An arginine stands on a loop of our target, just past a largely hydrophobic strand and near a helix bearing acidic side chains. The target is an Actinobacteria/chloroflexi VLRF1 release factor domain-containing protein from Actinomycetes, and the binder is a nanobody.

Target sequence: MAQRIVEVAPERLDGWLERFEANNPGGEPQRVVNLERFDHSPLAVLLLRRGGYAVALAAEDGLLAHKVGSRHVQSRTAAGGWSQQRFARRRGNQADALVGAVQDHFVRILDGQPAPMALLVGGDKALAAEVLADPRLVHLTTLPSRAAYDIGDPKRSVLDETLRRSRRVRVTIEE

Starting nanobody: DVQLQASGGGSVQAGGSLRLSCVASQNVFNTYQTGWYRQVPGSQRERVALIFQGVKDPAGSVEGRFTISRDNAKNSIYLQMNNLKPEDSAVYYCRAGRRRPYWGQGTQVTVSS

All structures and binding effects here are predicted by computation; none is measured. Numbering is sequential along each chain, with no antibody scheme. Each design mutates the running best, initially the starting nanobody.

## Design 1: CDR1 and CDR2

We begin with p.Asn30His/p.Tyr32Ile/p.Gln53Glu/p.Asp57Ser. Binder Tyr32 rests against target Asp14, Leu17 and Glu18, while Asp57 contacts target Leu35 and forms a salt bridge with that loop arginine, Arg37. Binder Gln53 grazes target Glu21 and Val32; Asn30 has no consistent partner.

The variant is predicted to associate less readily than the running best. It cannot be placed reliably on the target. Losing the aromatic packing or the salt bridge could be responsible.

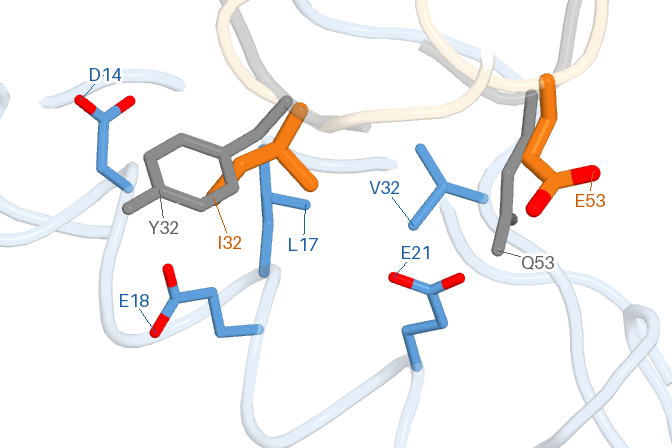
The p.Tyr32Ile/p.Gln53Glu mutations, old side chains gray and new ones orange, with target Asp14, Leu17, Glu18, Glu21 and Val32 in blue. Only one of the repeated predictions is pictured each time, with dashes for its possible hydrogen bonds; the text follows the consensus of the predictions, so the two can differ.

## Design 2: Position 58

Binder Pro58 makes no steady contact with the target. Introduce p.Pro58Glu and what you get is a predicted decline in binding. No dependable complex emerges. Proline restricts the backbone, so it may help shape CDR2 in this sequence.

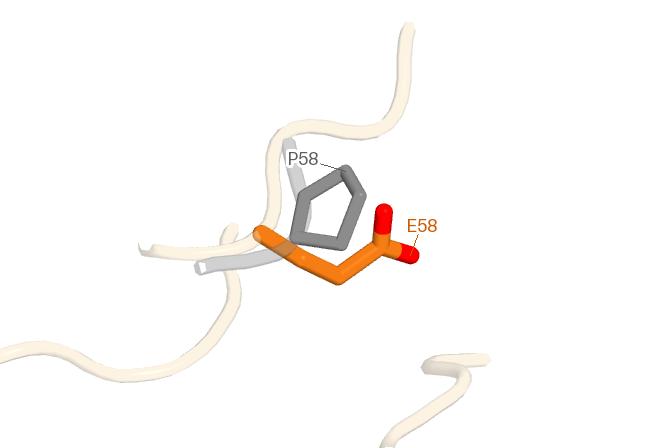
The p.Pro58Glu mutation, with no target residue near enough to draw.

## Design 3: Position 33

The mutation p.Gln33Val replaces a CDR1 glutamine that touches and hydrogen-bonds to target Asp14. The variant's affinity is estimated to be higher than that of the running best, and it is carried forward.

The valine meets target Leu17, a hydrophobic pairing that plausibly helps. Binder Tyr32 leaves target Asp14, which gains a salt bridge from binder Arg95. Backbone-involving hydrogen bonds also appear from binder Gln53 to target Val32 and from binder Arg98 to target Glu18.

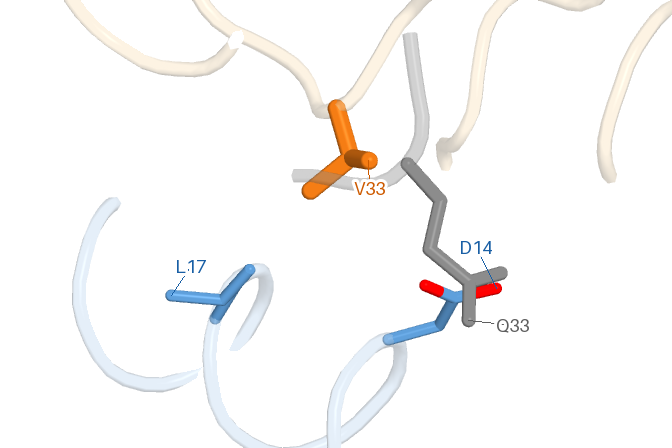
The p.Gln33Val mutation beside target Asp14 and Leu17, with the old binder laid onto the new pose.

## Design 4: Positions 50 and 57

Next comes p.Leu50Lys/p.Asp57Tyr. Leu50 brushes target Asp14 and Arg37, and Asp57 pairs with that arginine. In the binder, these mutations are predicted to weaken binding greatly. The model finds no convincing placement. Removing an acid and adding a positive charge near target Arg37 is a likely cause.

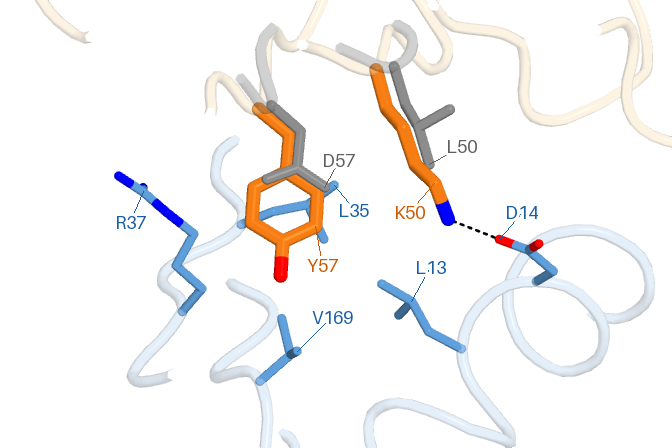
The p.Leu50Lys/p.Asp57Tyr mutations with target Leu13, Asp14, Leu35, Arg37 and Val169.

## Design 5: Positions 55 and 98

In p.Val55Ile/p.Arg98Lys, the outgoing valine lies along the target strand from Val32 to Leu35, and the arginine makes a backbone hydrogen bond to target Glu18. As a variant of the running best, this is a weaker predicted binder.

Ile55 touches only target Val33, and Lys98 now leans on target Asp14. The bulkier isoleucine may fit the strand poorly, though the lysine could share the blame.

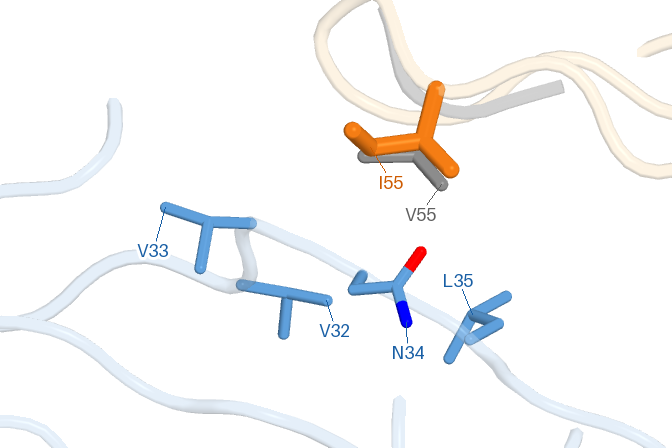
The p.Val55Ile mutation against target Val32, Val33, Asn34 and Leu35.

## Design 6: Two CDR3 arginines

The pair p.Arg95Phe/p.Arg99Lys alters Arg95, salt-bridged to target Asp14, and Arg99, which makes a backbone hydrogen bond to target Glu18. The variant is expected to associate far less readily than the running best. Its position is uncertain, but phenylalanine cannot complement the acidic helix as arginine does, which may contribute.

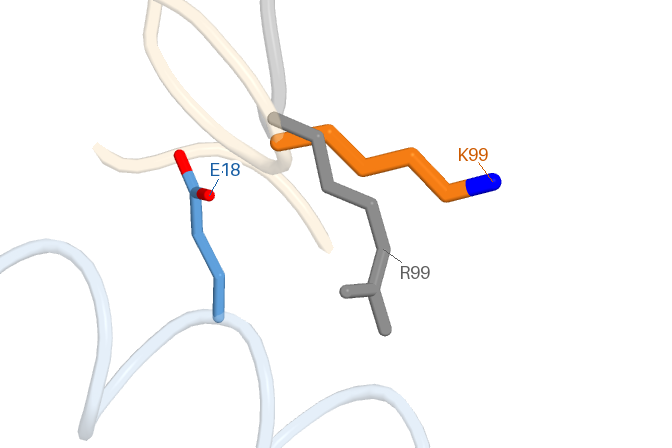
The p.Arg99Lys mutation near target Glu18, with the variant laid onto the earlier design's pose.

## Design 7: Position 55

Binder Val55 still spans target Val32 to Leu35. Introduce p.Val55Ala and you get a predicted improvement in binding, so the alanine stays.

It retains contact with target Val33, Asn34 and Leu35. Binder Gly54 gains a backbone-to-backbone hydrogen bond with target Val32, and binder Gln53 reaches target Arg31, suggesting that a smaller side chain lets CDR2 settle against the strand. In CDR3, Arg99 gains a salt bridge to target Glu18, while Arg95 loses its bridge and Arg98 its hydrogen bond.

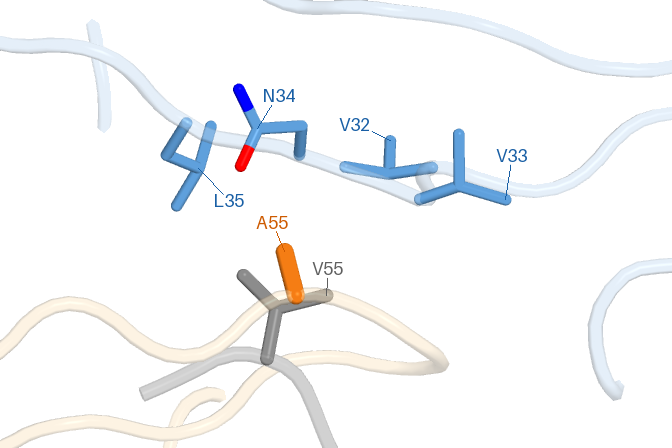
The p.Val55Ala mutation against target Val32, Val33, Asn34 and Leu35.

## Design 8: Positions 54, 55 and 57

Now p.Gly54Asn/p.Ala55Val/p.Asp57Glu changes the glycine bonded to target Val32, the alanine on the strand and the partner of target Arg37. Affinity is estimated to be far lower than that of the running best. No trustworthy structure results. Restoring valine reverses the previous gain and probably accounts for part of the loss.

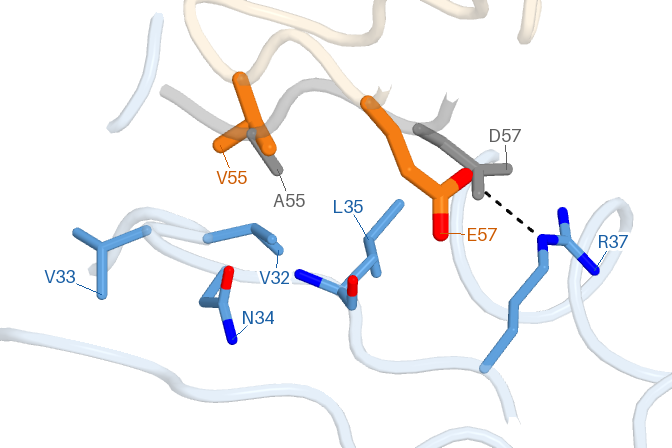
The p.Ala55Val/p.Asp57Glu mutations with target Val32 to Leu35 and Arg37.

## Design 9: Position 31

Binder Thr31 only skims target Glu21. Placing p.Thr31Lys in the binder leaves predicted binding about as it is, and the mutation is not kept. The lysine also just skims that glutamate: nearby opposite charges do not guarantee a salt bridge.

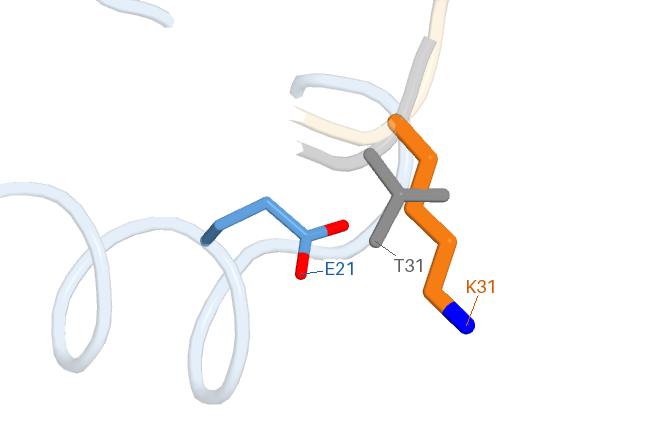
The p.Thr31Lys mutation beside target Glu21.

## Design 10: Positions 52 and 54

With p.Phe52Trp/p.Gly54Asp, we replace a ring seated on target Leu17, Glu21 and Val32, and the glycine bonded to the Val32 backbone. This variant of the running best is a much weaker binder in the model. There are no reliable contacts to inspect; tryptophan may be too large here, but its effect is not isolated.

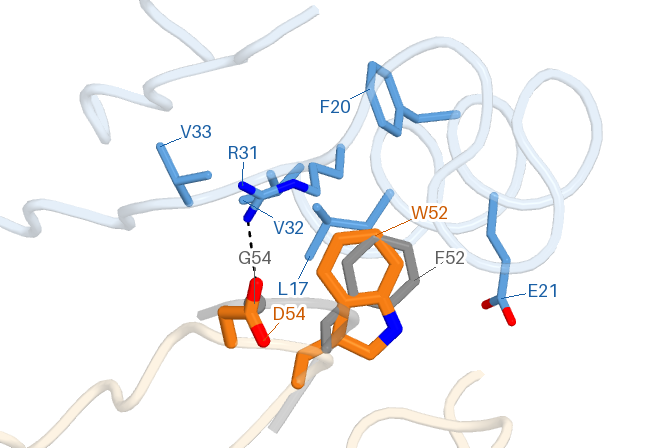
The p.Phe52Trp/p.Gly54Asp mutations with target Leu17, Phe20, Glu21 and Arg31 to Val33.

## Design 11: Positions 54 and 101

The pair p.Gly54Tyr/p.Pro101Glu changes the same backbone-bonded glycine and a CDR3 proline with no regular target contact. The variant is predicted to associate more readily than the running best, and both mutations carry forward.

Tyr54 keeps the backbone bond and lies against target Arg31 and Val33, while Glu101 finds no steady partner. Binder Val33 loses target Leu17, and binder Gln53 loses target Arg31. The ring's packing may help, but an indirect effect of Glu101 remains possible.

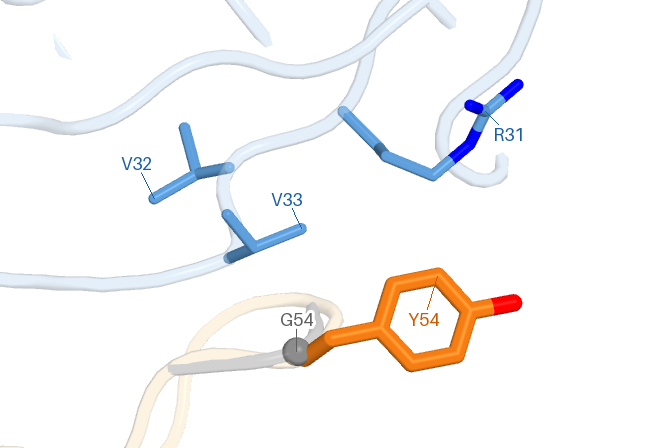
The p.Gly54Tyr mutation with target Arg31, Val32 and Val33.

## Design 12: Position 57

Binder Asp57 touches target Leu35 and bridges to Arg37. Introduce p.Asp57Glu and the result is a computed decline in binding.

Glutamate keeps those contacts, but the nanobody shifts. Binder Val33 meets target Leu17 and Glu18, and binder Tyr37 hydrogen-bonds to target Asp14. Binder Arg47 loses target Arg37 and its salt bridge to Asp39, and binder Gln53 leaves target Phe20. In this sequence, the trade seems unfavorable.

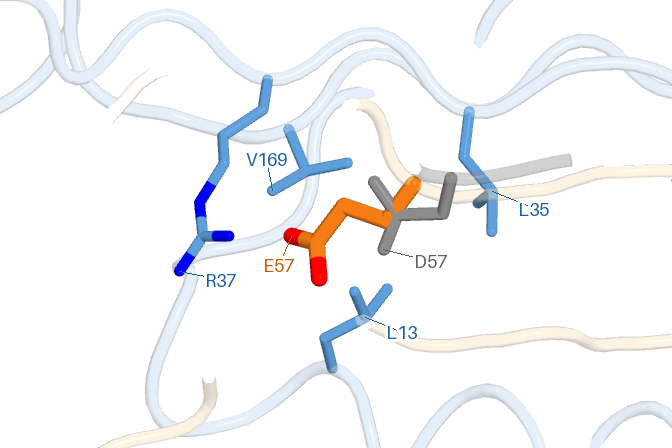
The p.Asp57Glu mutation with target Leu13, Leu35, Arg37 and Val169.

## Design 13: Positions 56 and 57

In p.Lys56Thr/p.Asp57Glu, the partner of target Arg37 changes along with a lysine that grazes target Leu35. The variant's affinity is estimated to be much lower than that of the running best. Thr56 grazes the same leucine, and the shift and contact changes of design 12 recur, leaving the larger penalty unexplained.

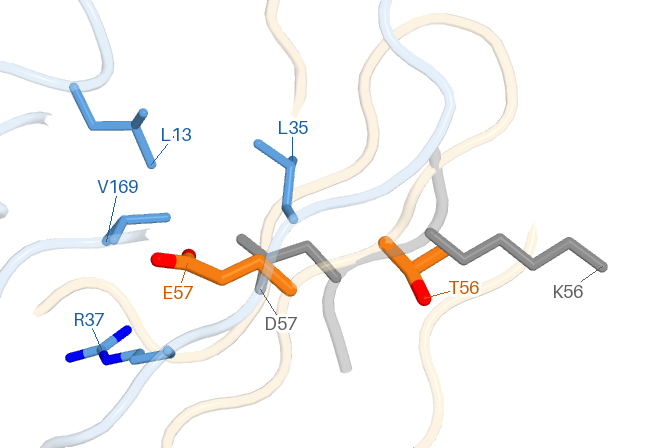
The p.Lys56Thr/p.Asp57Glu mutations with target Leu13, Leu35, Arg37 and Val169.

## Design 14: Position 56

Here p.Lys56Thr alone replaces the lysine at the edge of target Leu35. This mutation leaves modelled binding essentially unchanged and is not retained. Threonine's contact is equally marginal, and a new salt bridge from binder Arg98 to target Glu21 brings no evident benefit.

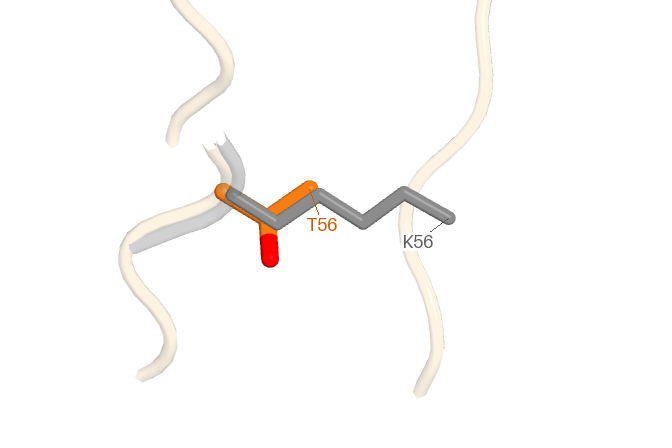
The p.Lys56Thr mutation, with no target residue near enough to draw.

## Design 15: CDR2 and CDR3

Consider p.Gln53Phe/p.Ala55Gln/p.Asp57Trp/p.Arg98Asn. Gln53 touches target Phe20 and hydrogen-bonds to target Glu21 and the Val32 backbone. Ala55 lines the strand, Asp57 pairs with target Arg37, and Arg98 rests on target Glu18.

As a variant of the running best, this is predicted to be a far weaker binder. No credible arrangement is found, perhaps because the mutations both crowd CDR2 and remove polar partners.

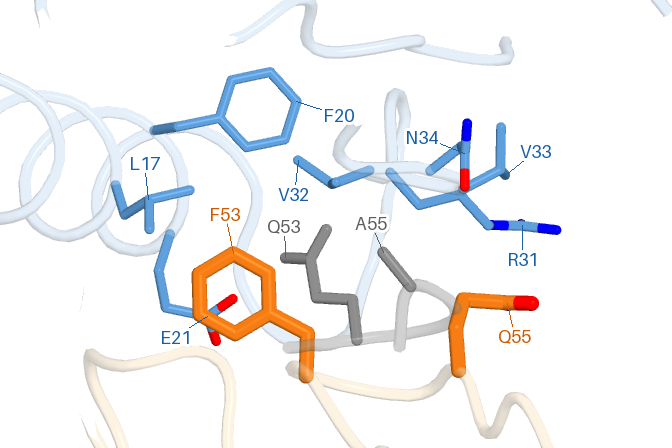
The p.Gln53Phe/p.Ala55Gln mutations with target Leu17, Phe20, Glu21 and Arg31 to Asn34.

## Design 16: Position 58 again

The mutation p.Pro58Glu returns, with the proline still lacking a stable target contact. The variant is predicted to associate far less readily than the running best. Glu58 scarcely reaches target Arg37, and the surrounding contacts change as in design 12. Altered loop geometry is a possible cause.

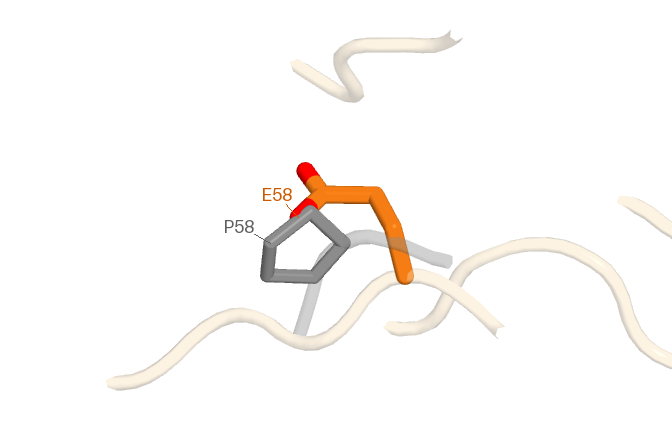
The p.Pro58Glu mutation, with no target residue within drawing range.

## Design 17: Positions 56 to 58

The combination p.Lys56Thr/p.Asp57Glu/p.Pro58Glu replaces the lysine grazing target Leu35, the aspartate paired with target Arg37 and the noncontacting proline. Introduce all three and you get a predicted improvement in binding, making this the running best.

Glu57 keeps the salt bridge, its two neighbors touch the target only lightly, and the nanobody shifts with the same gains and losses as in design 12. Contacts therefore do not explain the reversal. Mutations that are neutral or harmful singly may together suit a different loop shape.

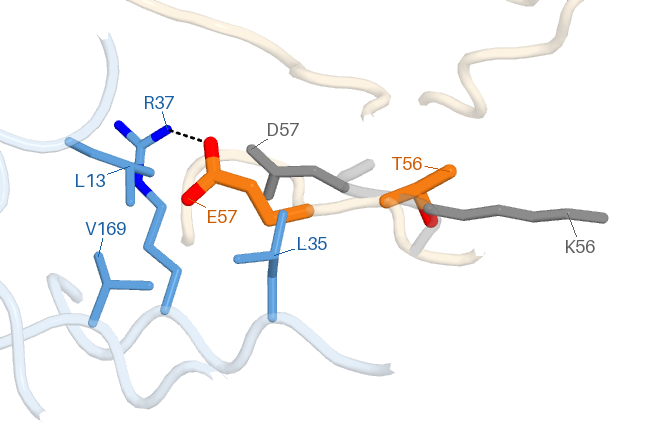
The p.Lys56Thr/p.Asp57Glu mutations beside target Leu13, Leu35, Arg37 and Val169.

## Design 18: All three CDRs

In p.Asn30Ser/p.Tyr54Glu/p.Glu58Arg/p.Arg100Lys, the tyrosine covers target Arg31 and Val33 and bonds to the Val32 backbone. Binder Glu58 brushes target Arg37; Asn30 and Arg100 have no steady partners. Together, these mutations strengthen predicted binding and are kept.

Glu54, Ser30 and Lys100 make no lasting contacts, and Arg58 remains peripheral. Binder Glu57 gains target Leu13, while binder Gln53 loses its hydrogen bond to target Glu21. These changes offer no clear explanation, and no single mutation can take the credit.

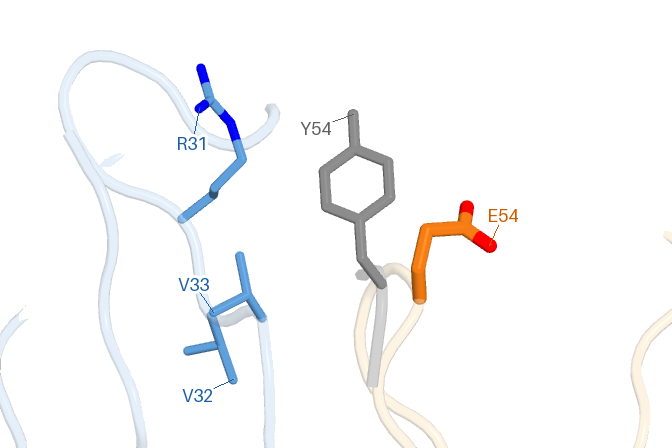
The p.Tyr54Glu mutation with target Arg31, Val32 and Val33.

## What the target asks of a binder

Design 18 is the overall best, predicted to bind far better than the start, with a confidently modelled interface.

Final nanobody: DVQLQASGGGSVQAGGSLRLSCVASQNVFSTYVTGWYRQVPGSQRERVALIFQEATERAGSVEGRFTISRDNAKNSIYLQMNNLKPEDSAVYYCRAGRRKEYWGQGTQVTVSS

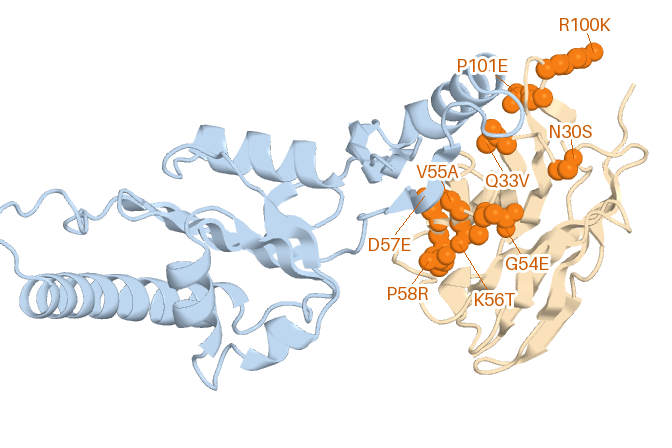
The whole final complex, target pale blue and binder pale orange, with side chains that differ from the start as orange spheres.

The predictions favor hydrophobic side chains at binder positions 33, 50 and 52, where valine, leucine and phenylalanine gather around target Leu17. The helix's acids take positive or hydrogen-bonding partners: binder Arg95 bridges target Asp14 and Glu18, binder Arg98 bridges target Glu21, and binder Tyr37 bonds to target Asp14.

Along the strand, they favor a small alanine at binder position 55, with Gln53 bonding to the backbone of target Val32. Opposite target Arg37 they favor an acid at binder position 57, with glutamate outperforming aspartate only when positions 56 and 58 change too. Framework residues Arg47, Gly60 and Glu63 complete the interface with hydrogen bonds to target Pro10, Asp39 and His40, respectively.

The predictions disfavor extra bulk at position 55, and combinations that remove the acid at 57, replace Arg95 or enlarge Phe52, although those last three effects are never isolated. They also favor treating binder positions 56 to 58 as a unit, since the single mutations there do not forecast their joint effect.